# Mutating a minibinder against a SAF domain protein

A methionine in one of the target's helices stood out at this binding site, because loop and helix residues from distant parts of the binder's chain converged on it. The target was a SAF domain protein from Tissierellia, possibly represented here by a single domain, and the starting design was an 82-residue minibinder. All structures and outcomes described here are computational predictions, and none has been checked in the laboratory.

Target sequence: MLTMNGKLNELAEQGKYIKVAIVGAGKMGKGLINQMSRIKGMSPSLVVNRNIEKAVDAFLSAGIGQEDIVISNSLNKINYYLEKGKYIASEGYGHSNKG

Starting binder sequence: MTLYEAMRRLSEALREREIAVVPPAPGDEHEIDGANARELALLAADIAFAIRDGEDLDAPLRRLARRMRELFPEHAEEFEED

Folding the sequences together gives this model.
Amino acid sequence: MLTMNGKLNELAEQGKYIKVAIVGAGKMGKGLINQMSRIKGMSPSLVVNRNIEKAVDAFLSAGIGQEDIVISNSLNKINYYLEKGKYIASEGYGHSNKG
Amino acid sequence: MTLYEAMRRLSEALREREIAVVPPAPGDEHEIDGANARELALLAADIAFAIRDGEDLDAPLRRLARRMRELFPEHAEEFEED
């Protein structure tokens, strides 16, 4: 039986990864994002924080380039960019914009 | 609402997107060393695999919450199921 690292490595060998949303962009959130960006088969794909600049800073602190970071509160845009392998900073998506 | 309940609700809301959710640390002042951060990341992966496999989320969510209670004992009530 594989350890969790073994499962993640198998996923990475298939060119795949799991995606994680981190709630909070404080010191702990930054530490989590940094570690997740170093784990094969895992991606810290979404950071949710009331202060959007802190969410962006969490990605930058982990070494993720600004060109790979997307700011969005739109569920449709978040889903689109998650599929593109981008890193999304969001204040939250809970309130749907219906028009 | 506790952080555990918020984590549970978000994980269920994101189930169809196969995204695991990690709860916020209590407050901005809590740092986490790399080993503990890696352990929490791997516990989040456990949730993500349960989502992918269509399995119940209660067990992996409880494991993550238990570790959060151990790492932040002064805030343990925030990670209780009740």
């Amino acid at each position: 039986m594989l350890t969790m690292n073994g499962k993640l490595n198998e996923l990475a060998e298939q060119g795949k990864y799991i995606k994680v949303a981190i709630v909070g962009a404080g010191k702990m959130g930054k530490g989590l994002i940094n570690q997740m960006s170093r784990i094969k088969g895992m991606s810290p794909s979404l950071v949710v924080n009331r202060n959007i600049e802190k969410a962006v800073d969490a990605f930058l602190s982990a070494g993720i380039g600004q060109e790979d970071i997307v700011i969005s509160n739109s569920l449709n845009k978040i889903n689109y960019y998650l599929e593109k392998g981008k890193y999304i900073a969001s204040e939250g998506y809970g309130h749907s914009n219906k028009g | 609402m506790t952080l555990y309940e918020a984590m549970r609700r978000l994980s269920e809301a994101l189930r169809e997107r196969e995204i695991a959710v990690v709860p916020p640390a209590p407050g901005d002042e809590h740092e986490i060393d790399g080993a503990n951060a890696r352990e929490l990341a791997l516990l989040a992966a456990d949730i993500a695999f349960a989502i992918r496999d269509g399995e119940d989320l209660d067990a992996p969510l409880r494991r993550l919450a238990r570790r959060m209670r151990e790492l932040f004992p002064e805030h343990a009530e925030e990670f209780e199921e009740d």

That methionine, M28, was initially met by binder residues A25, H30, I32, M68 and F72. A short binder strand, including A20 and V22, formed backbone hydrogen bonds with target K19, A21 and V23. The binder's second helix lay across a largely nonpolar surface, with its F49 against target M4, K7, L8, L11 and I18.

In each round, a script introduced mutations into the best design so far, called the parent, and the variant was compared with it. All mutations were in the binder.

## 1. R38N, L42T and M68T

With R38N, L42T and M68T, the modelled interface deteriorated, and the parent was kept. In the second helix, R38 had rested against target I39, whereas asparagine hydrogen-bonded to target Q35. T42 still touched target M4, but T68 in the third helix lost the methionine's contact with target M28. Shorter, more polar side chains may have covered this nonpolar surface less well, although their separate effects were not resolved.

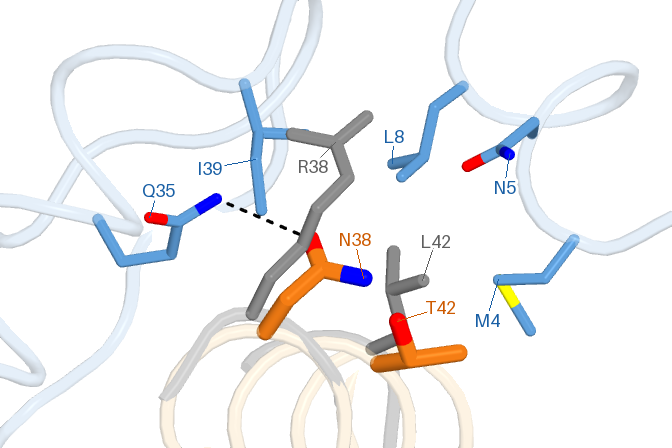
R38N and L42T near target M4, Q35 and I39, with old side chains in gray, new ones in orange and target residues in blue. Throughout, dashed lines are the polar contacts of just the one model drawn; the text follows the consensus of the predictions, so the two can differ.

## 2. E29D

E29D left the modelled interface essentially unchanged and was not adopted. Both glutamate and aspartate at this loop position only grazed target K27. Shortening a marginally involved side chain while keeping its charge apparently mattered little.

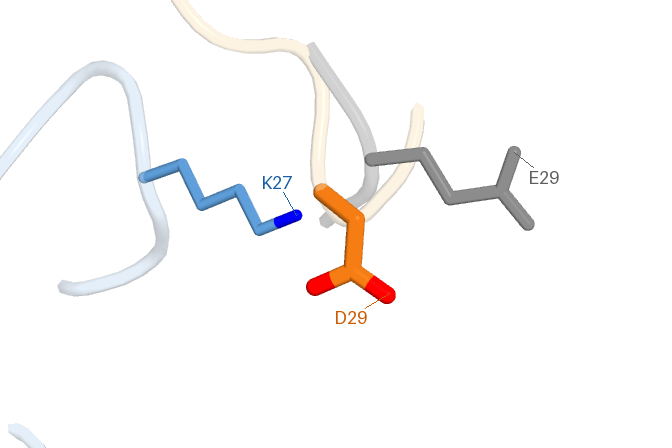
E29D beside target K27.

## 3. E29K, E31H and A44L

The combination of E29K, E31H and A44L made the modelled interface deteriorate and was discarded. Binder E31 had formed a salt bridge with target K27, but H31 and K29 merely brushed that lysine. In the second helix, A44 had touched target V20, while leucine made only glancing contact with target M36. Removing two negative charges and adding a positive one near a lysine may have been unfavorable, but the leucine could also have contributed.

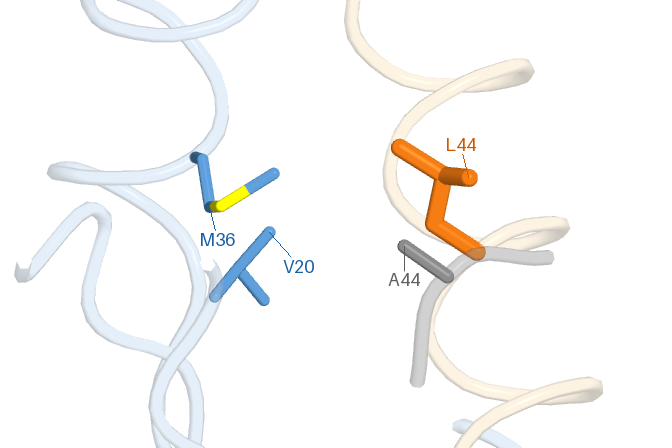
A44L with target V20 and M36.

## 4. S11N, P23F and H30D

S11N, P23F and H30D together improved the modelled interface, and this variant became the parent. Just beyond the binder's strand, P23 had only skimmed target V23 and M28. Phenylalanine reached target L32 and M36 and made backbone hydrogen bonds with target A21 and V23. Unlike proline, it has a backbone NH to donate, and its ring suits a nonpolar surface, making it a plausible but unproven source of the gain.

Binder position 11 stayed clear of the target, and D30 preserved the backbone bond to target M28. The binder also repositioned: its R17 left target N79, while its E18 gained a salt bridge to target K19 but approached the like-charged target E83.

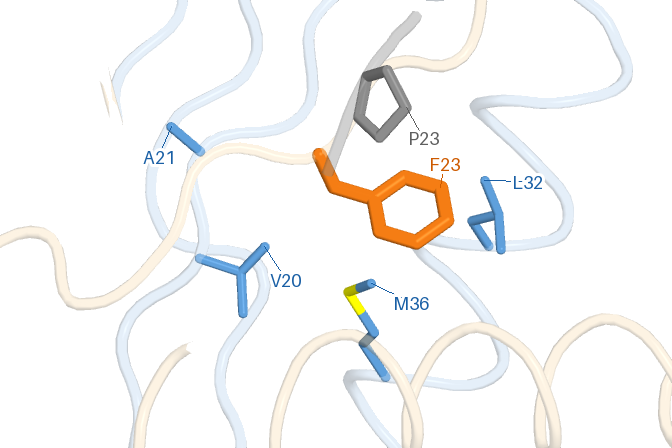
P23F with target V20, A21, L32 and M36, the old binder superimposed on the new pose.

## 5. P24F, A25Y and D28H

After P24F, A25Y and D28H, the modelled interface was about as good as before, so the parent stayed. Within the long binder loop, F24 lay against target I22, M28 and L32, where proline had made only light contact. Y25, however, lost the alanine's backbone bond to target V23 and its contact with target M28. H28 kept a backbone bond to target K27 and added one to target M28. The binder moved and its E18 salt bridge disappeared, so gains and losses may have cancelled.

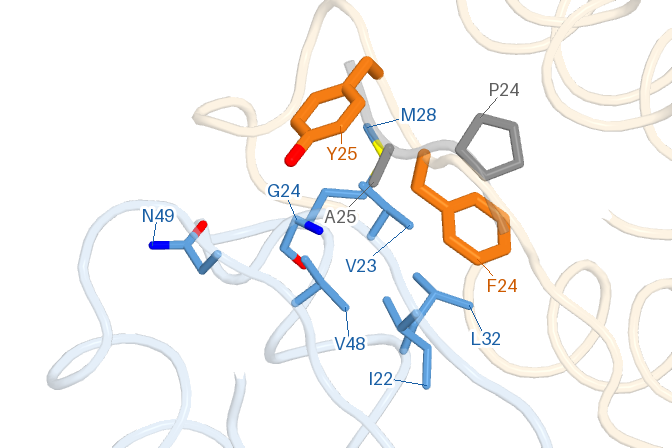
A25Y and P24F near target I22, V23, M28 and L32, with the old binder overlaid on the new pose.

## 6. V21R, L42M and F72Y

The modelled interface deteriorated with V21R, L42M and F72Y, and none was retained. In the binder's strand, V21 had touched target V20 and shared a backbone bond with target A21. Arginine touched A21 but lost both earlier interactions. Binder M42 extended from target M4 to L8 and I39, and Y72 stayed against target M28. Poorer strand pairing, along with loss of the binder's E18 salt bridge, may have outweighed the methionine's wider reach.

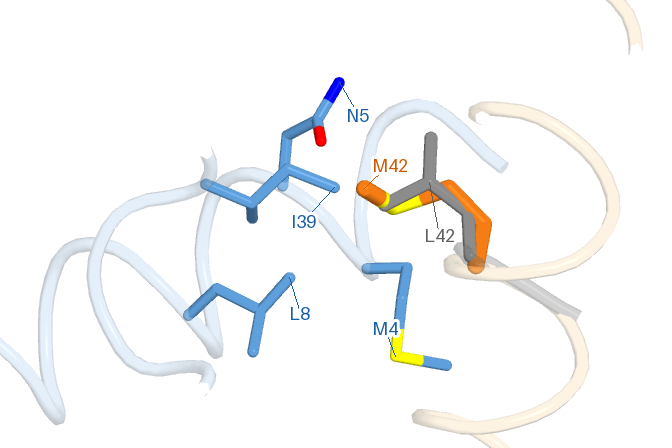
L42M among target M4, N5, L8 and I39.

## 7. A20P, D28E and E31H

Introducing A20P, D28E and E31H improved the modelled interface, and all were carried forward. The longer E28 kept the loop's backbone bond to target K27 and added a salt bridge to target K54. In the strand, P20 touched target I18 and V20, with a backbone bond to target A21 replacing the alanine's bond to K19. Binder V22 regained backbone bonds to target A21 and V23.

These changes may have compensated for the salt bridges lost from binder positions 18 and 31. E31H had now appeared in both a poorer and a better variant, suggesting that its former bridge to target K27 was dispensable.

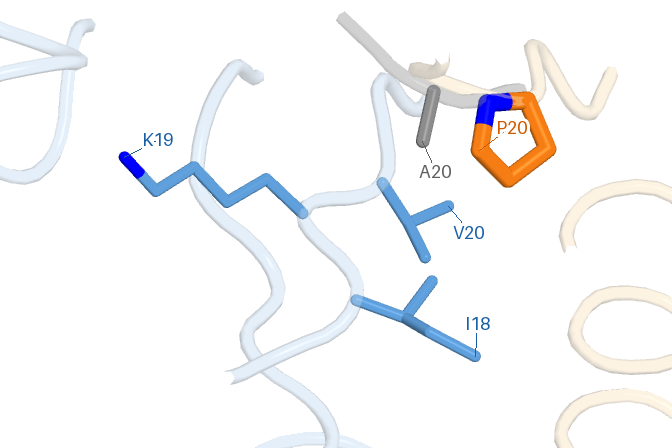
A20P beside target I18, K19 and V20, with the old binder superimposed on the new pose.

## 8. F23W

F23W alone caused the modelled interface to deteriorate sharply and was rejected. In this parent, binder F23 lay against target V23. Tryptophan did likewise, although binder P20 lost contact with target I18. The larger ring may have disturbed the adjoining strand, but the contacts did not explain the size of the effect.

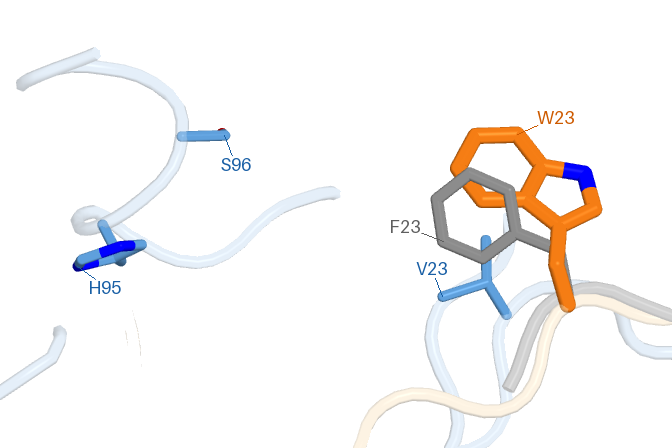
F23W with target V23, H95 and S96.

## 9. E28M, R38F and A41I

A large deterioration of the modelled interface followed E28M, R38F and A41I, leaving the parent in place. Methionine at binder position 28 lost both the backbone bond to target K27 and the salt bridge to target K54. F38 only grazed target Q35, whereas arginine had lain along Q35 and I39. Binder A41 had touched target M36, and isoleucine also reached Q35, I39 and M42. Binder I19 and P24 meanwhile lost contacts, so the added bulk may have crowded a close-fitting helix, compounding the loss of polar interactions.

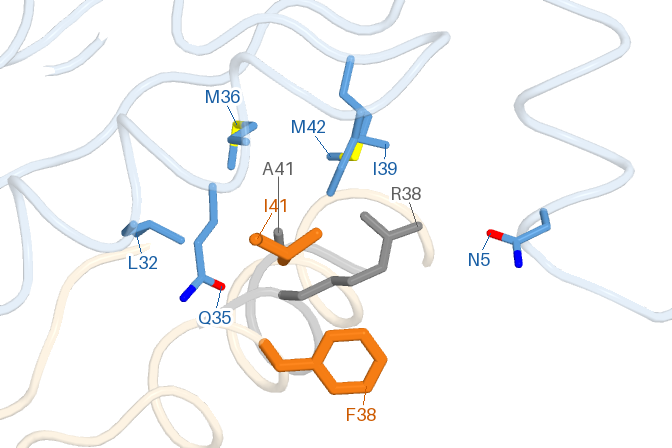
A41I and R38F facing target L32, Q35, M36, I39 and M42.

## 10. L14I, D46L and F49E

With L14I, D46L and F49E, the modelled interface deteriorated severely, and the variant was dropped. It could not be placed reliably on the target, so no new contacts could be assigned. In the parent, binder L14 had no consistent partner, D46 touched target M4, and F49 covered target M4, K7, L8, L11 and I18. Putting a charge in place of the ring on this mostly nonpolar patch was the likeliest cause, though F49E was not tried alone.

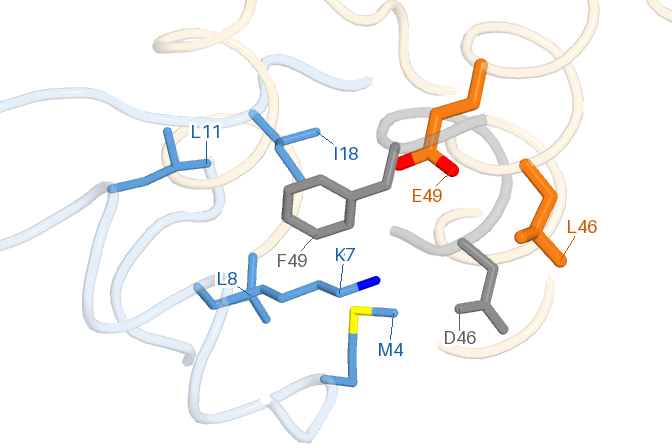
F49E and D46L with target M4, K7, L8, L11 and I18, the variant laid onto the earlier design's pose.

## 11. A25Y, A41L and A44T

The set A25Y, A41L and A44T made the modelled interface deteriorate markedly and was not kept. Y25 pressed more closely on target M28 than alanine had, and T44 brushed target V20 instead of M36. L41 spread from target M36 to L32, Q35, I39 and M42, while binder I19 lost target K19 and V20. As in round 9, a larger residue at binder position 41 gained local contacts while others vanished, consistent with limited room beneath the helix. Neither round isolated that mutation.

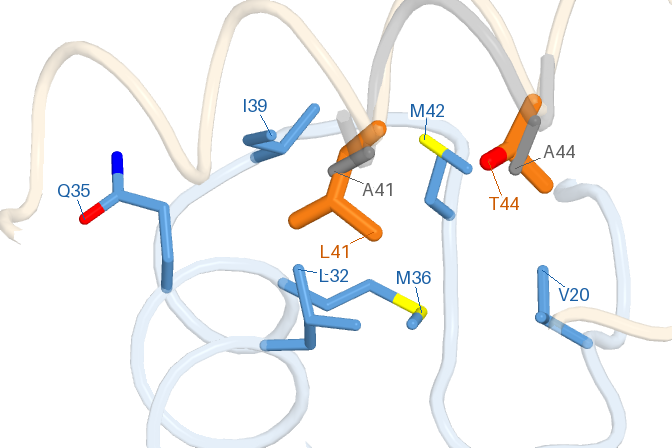
A41L and A44T near target V20, L32, Q35, M36, I39 and M42.

## 12. L14S

L14S made no appreciable difference to the modelled interface, and the parent was retained. Neither leucine nor serine at this position in the first helix engaged the target consistently, which probably explained the tolerance. The binder shifted, with its I19 losing target K19 and V20 and its P20 exchanging target I18 for K19, A21 and L82.

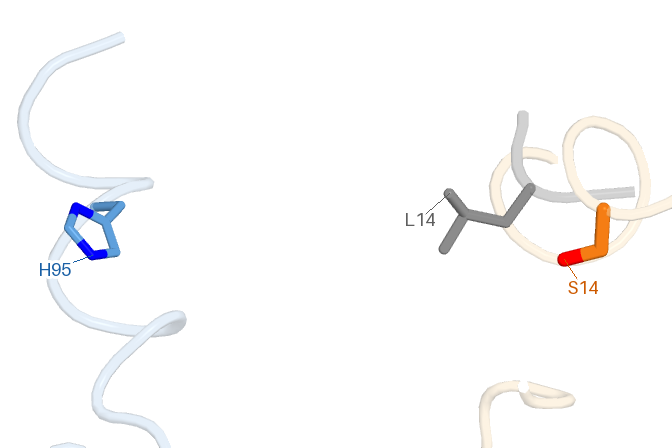
L14S with target H95.

## 13. A48I

The modelled interface deteriorated with A48I, which was set aside. Alanine and isoleucine both touched target I18, and binder L42 gained contact with target I39, so the contacts offered no clear explanation. A bulky, beta-branched side chain may have fitted poorly here, and it is also less favorable than alanine in a helix.

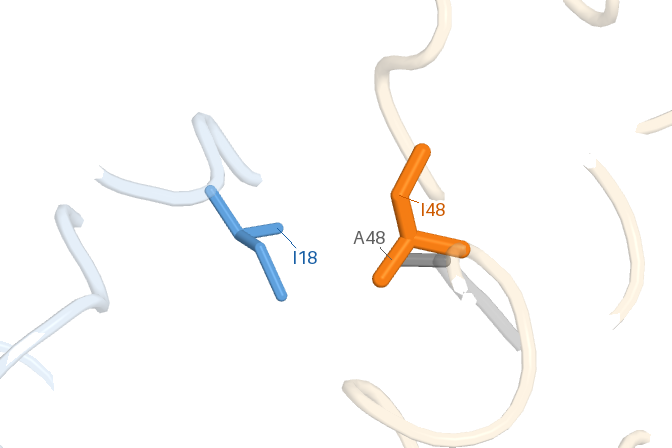
A48I against target I18.

## 14. P20A

Restoring alanine through P20A improved the modelled interface and gave a new parent. Proline had touched target I18 and V20 and formed a backbone bond with target A21. Alanine gave up that packing but hydrogen-bonded to the backbones of both target K19 and A21, presumably because the strand had recovered an NH group. Binder P24 also gained target V23, while A45 lost target M42. The result suggested that round 7 had improved despite its proline.

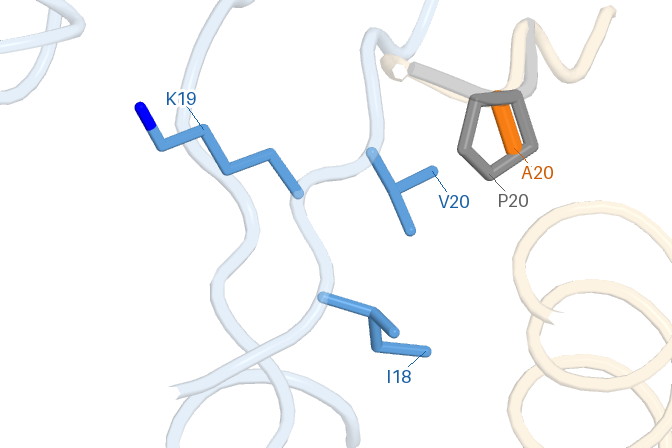
P20A alongside target I18, K19 and V20.

## 15. L14S, I19V and E28G

Combining L14S, I19V and E28G led the modelled interface to deteriorate, and the parent stood. Binder L14 had touched target K98 in this parent, and serine did not. V19 kept target K19, V20 and A21 but fell short of L82. G28 preserved the backbone bond to target K27 but lost the bridge to K54, and the bridge from binder E29 to target K27 also disappeared. Because L14S had been neutral earlier, the other two mutations were the likelier causes.

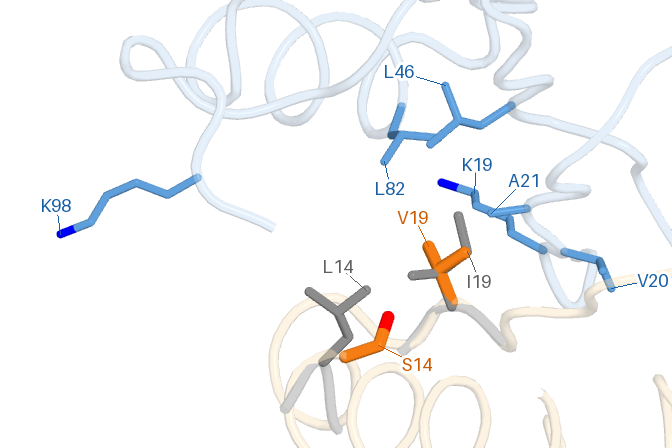
I19V and L14S with target K19, V20, A21, L82 and K98.

## 16. F23D

F23D made the modelled interface deteriorate substantially and was not adopted. Aspartate still touched target V23, while binder P24 lost target V23 and G29 and gained L32. A short, charged side chain probably suited this nonpolar neighbor poorly. Together with F23W, the result suggested that both size and chemistry mattered at binder position 23.

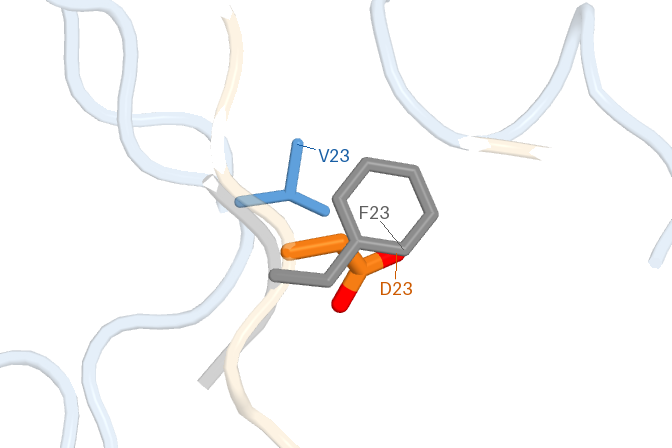
F23D next to target V23.

## The final design and the target's preferences

The best design came from round 14 and differed from the start by S11N, P23F, D28E, H30D and E31H. Its modelled interface was greatly improved over the original and was predicted with confidence.

Final binder sequence: MTLYEAMRRLNEALREREIAVVFPAPGEEDHIDGANARELALLAADIAFAIRDGEDLDAPLRRLARRMRELFPEHAEEFEED

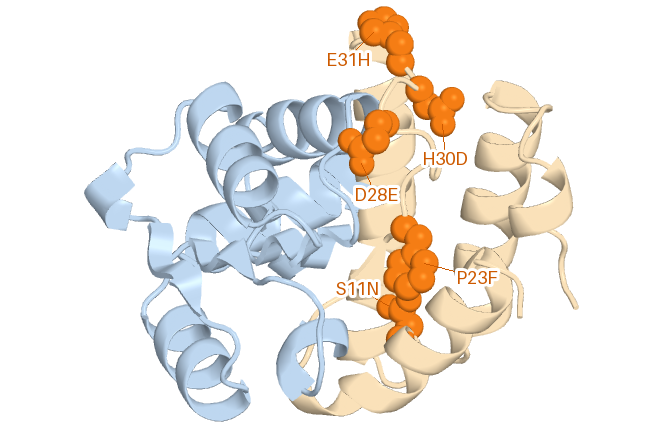
The final complex, with the target in pale blue, the binder in pale orange and side chains that differ from the start as orange spheres.

The predictions favored a binder strand paired with the backbone of target K19, A21 and V23, with alanine rather than proline at binder position 20. Phenylalanine was clearly preferred to tryptophan or aspartate at binder position 23. In the following loop, the favored design placed E28 against target K54, E29 against target K27, and nonpolar residues (P24, I32, M68 and F72) around target M28. The evidence for these came from contacts and combined mutations, so it was less direct.

Along the binder's second helix, the predictions favored keeping the F49 ring on the patch formed by target M4, L8, L11 and I18, with small residues at binder positions 48 and, less certainly, 41. They argued against placing charge on nonpolar patches, interrupting the strand's hydrogen bonds, or enlarging side chains merely to touch more of the target.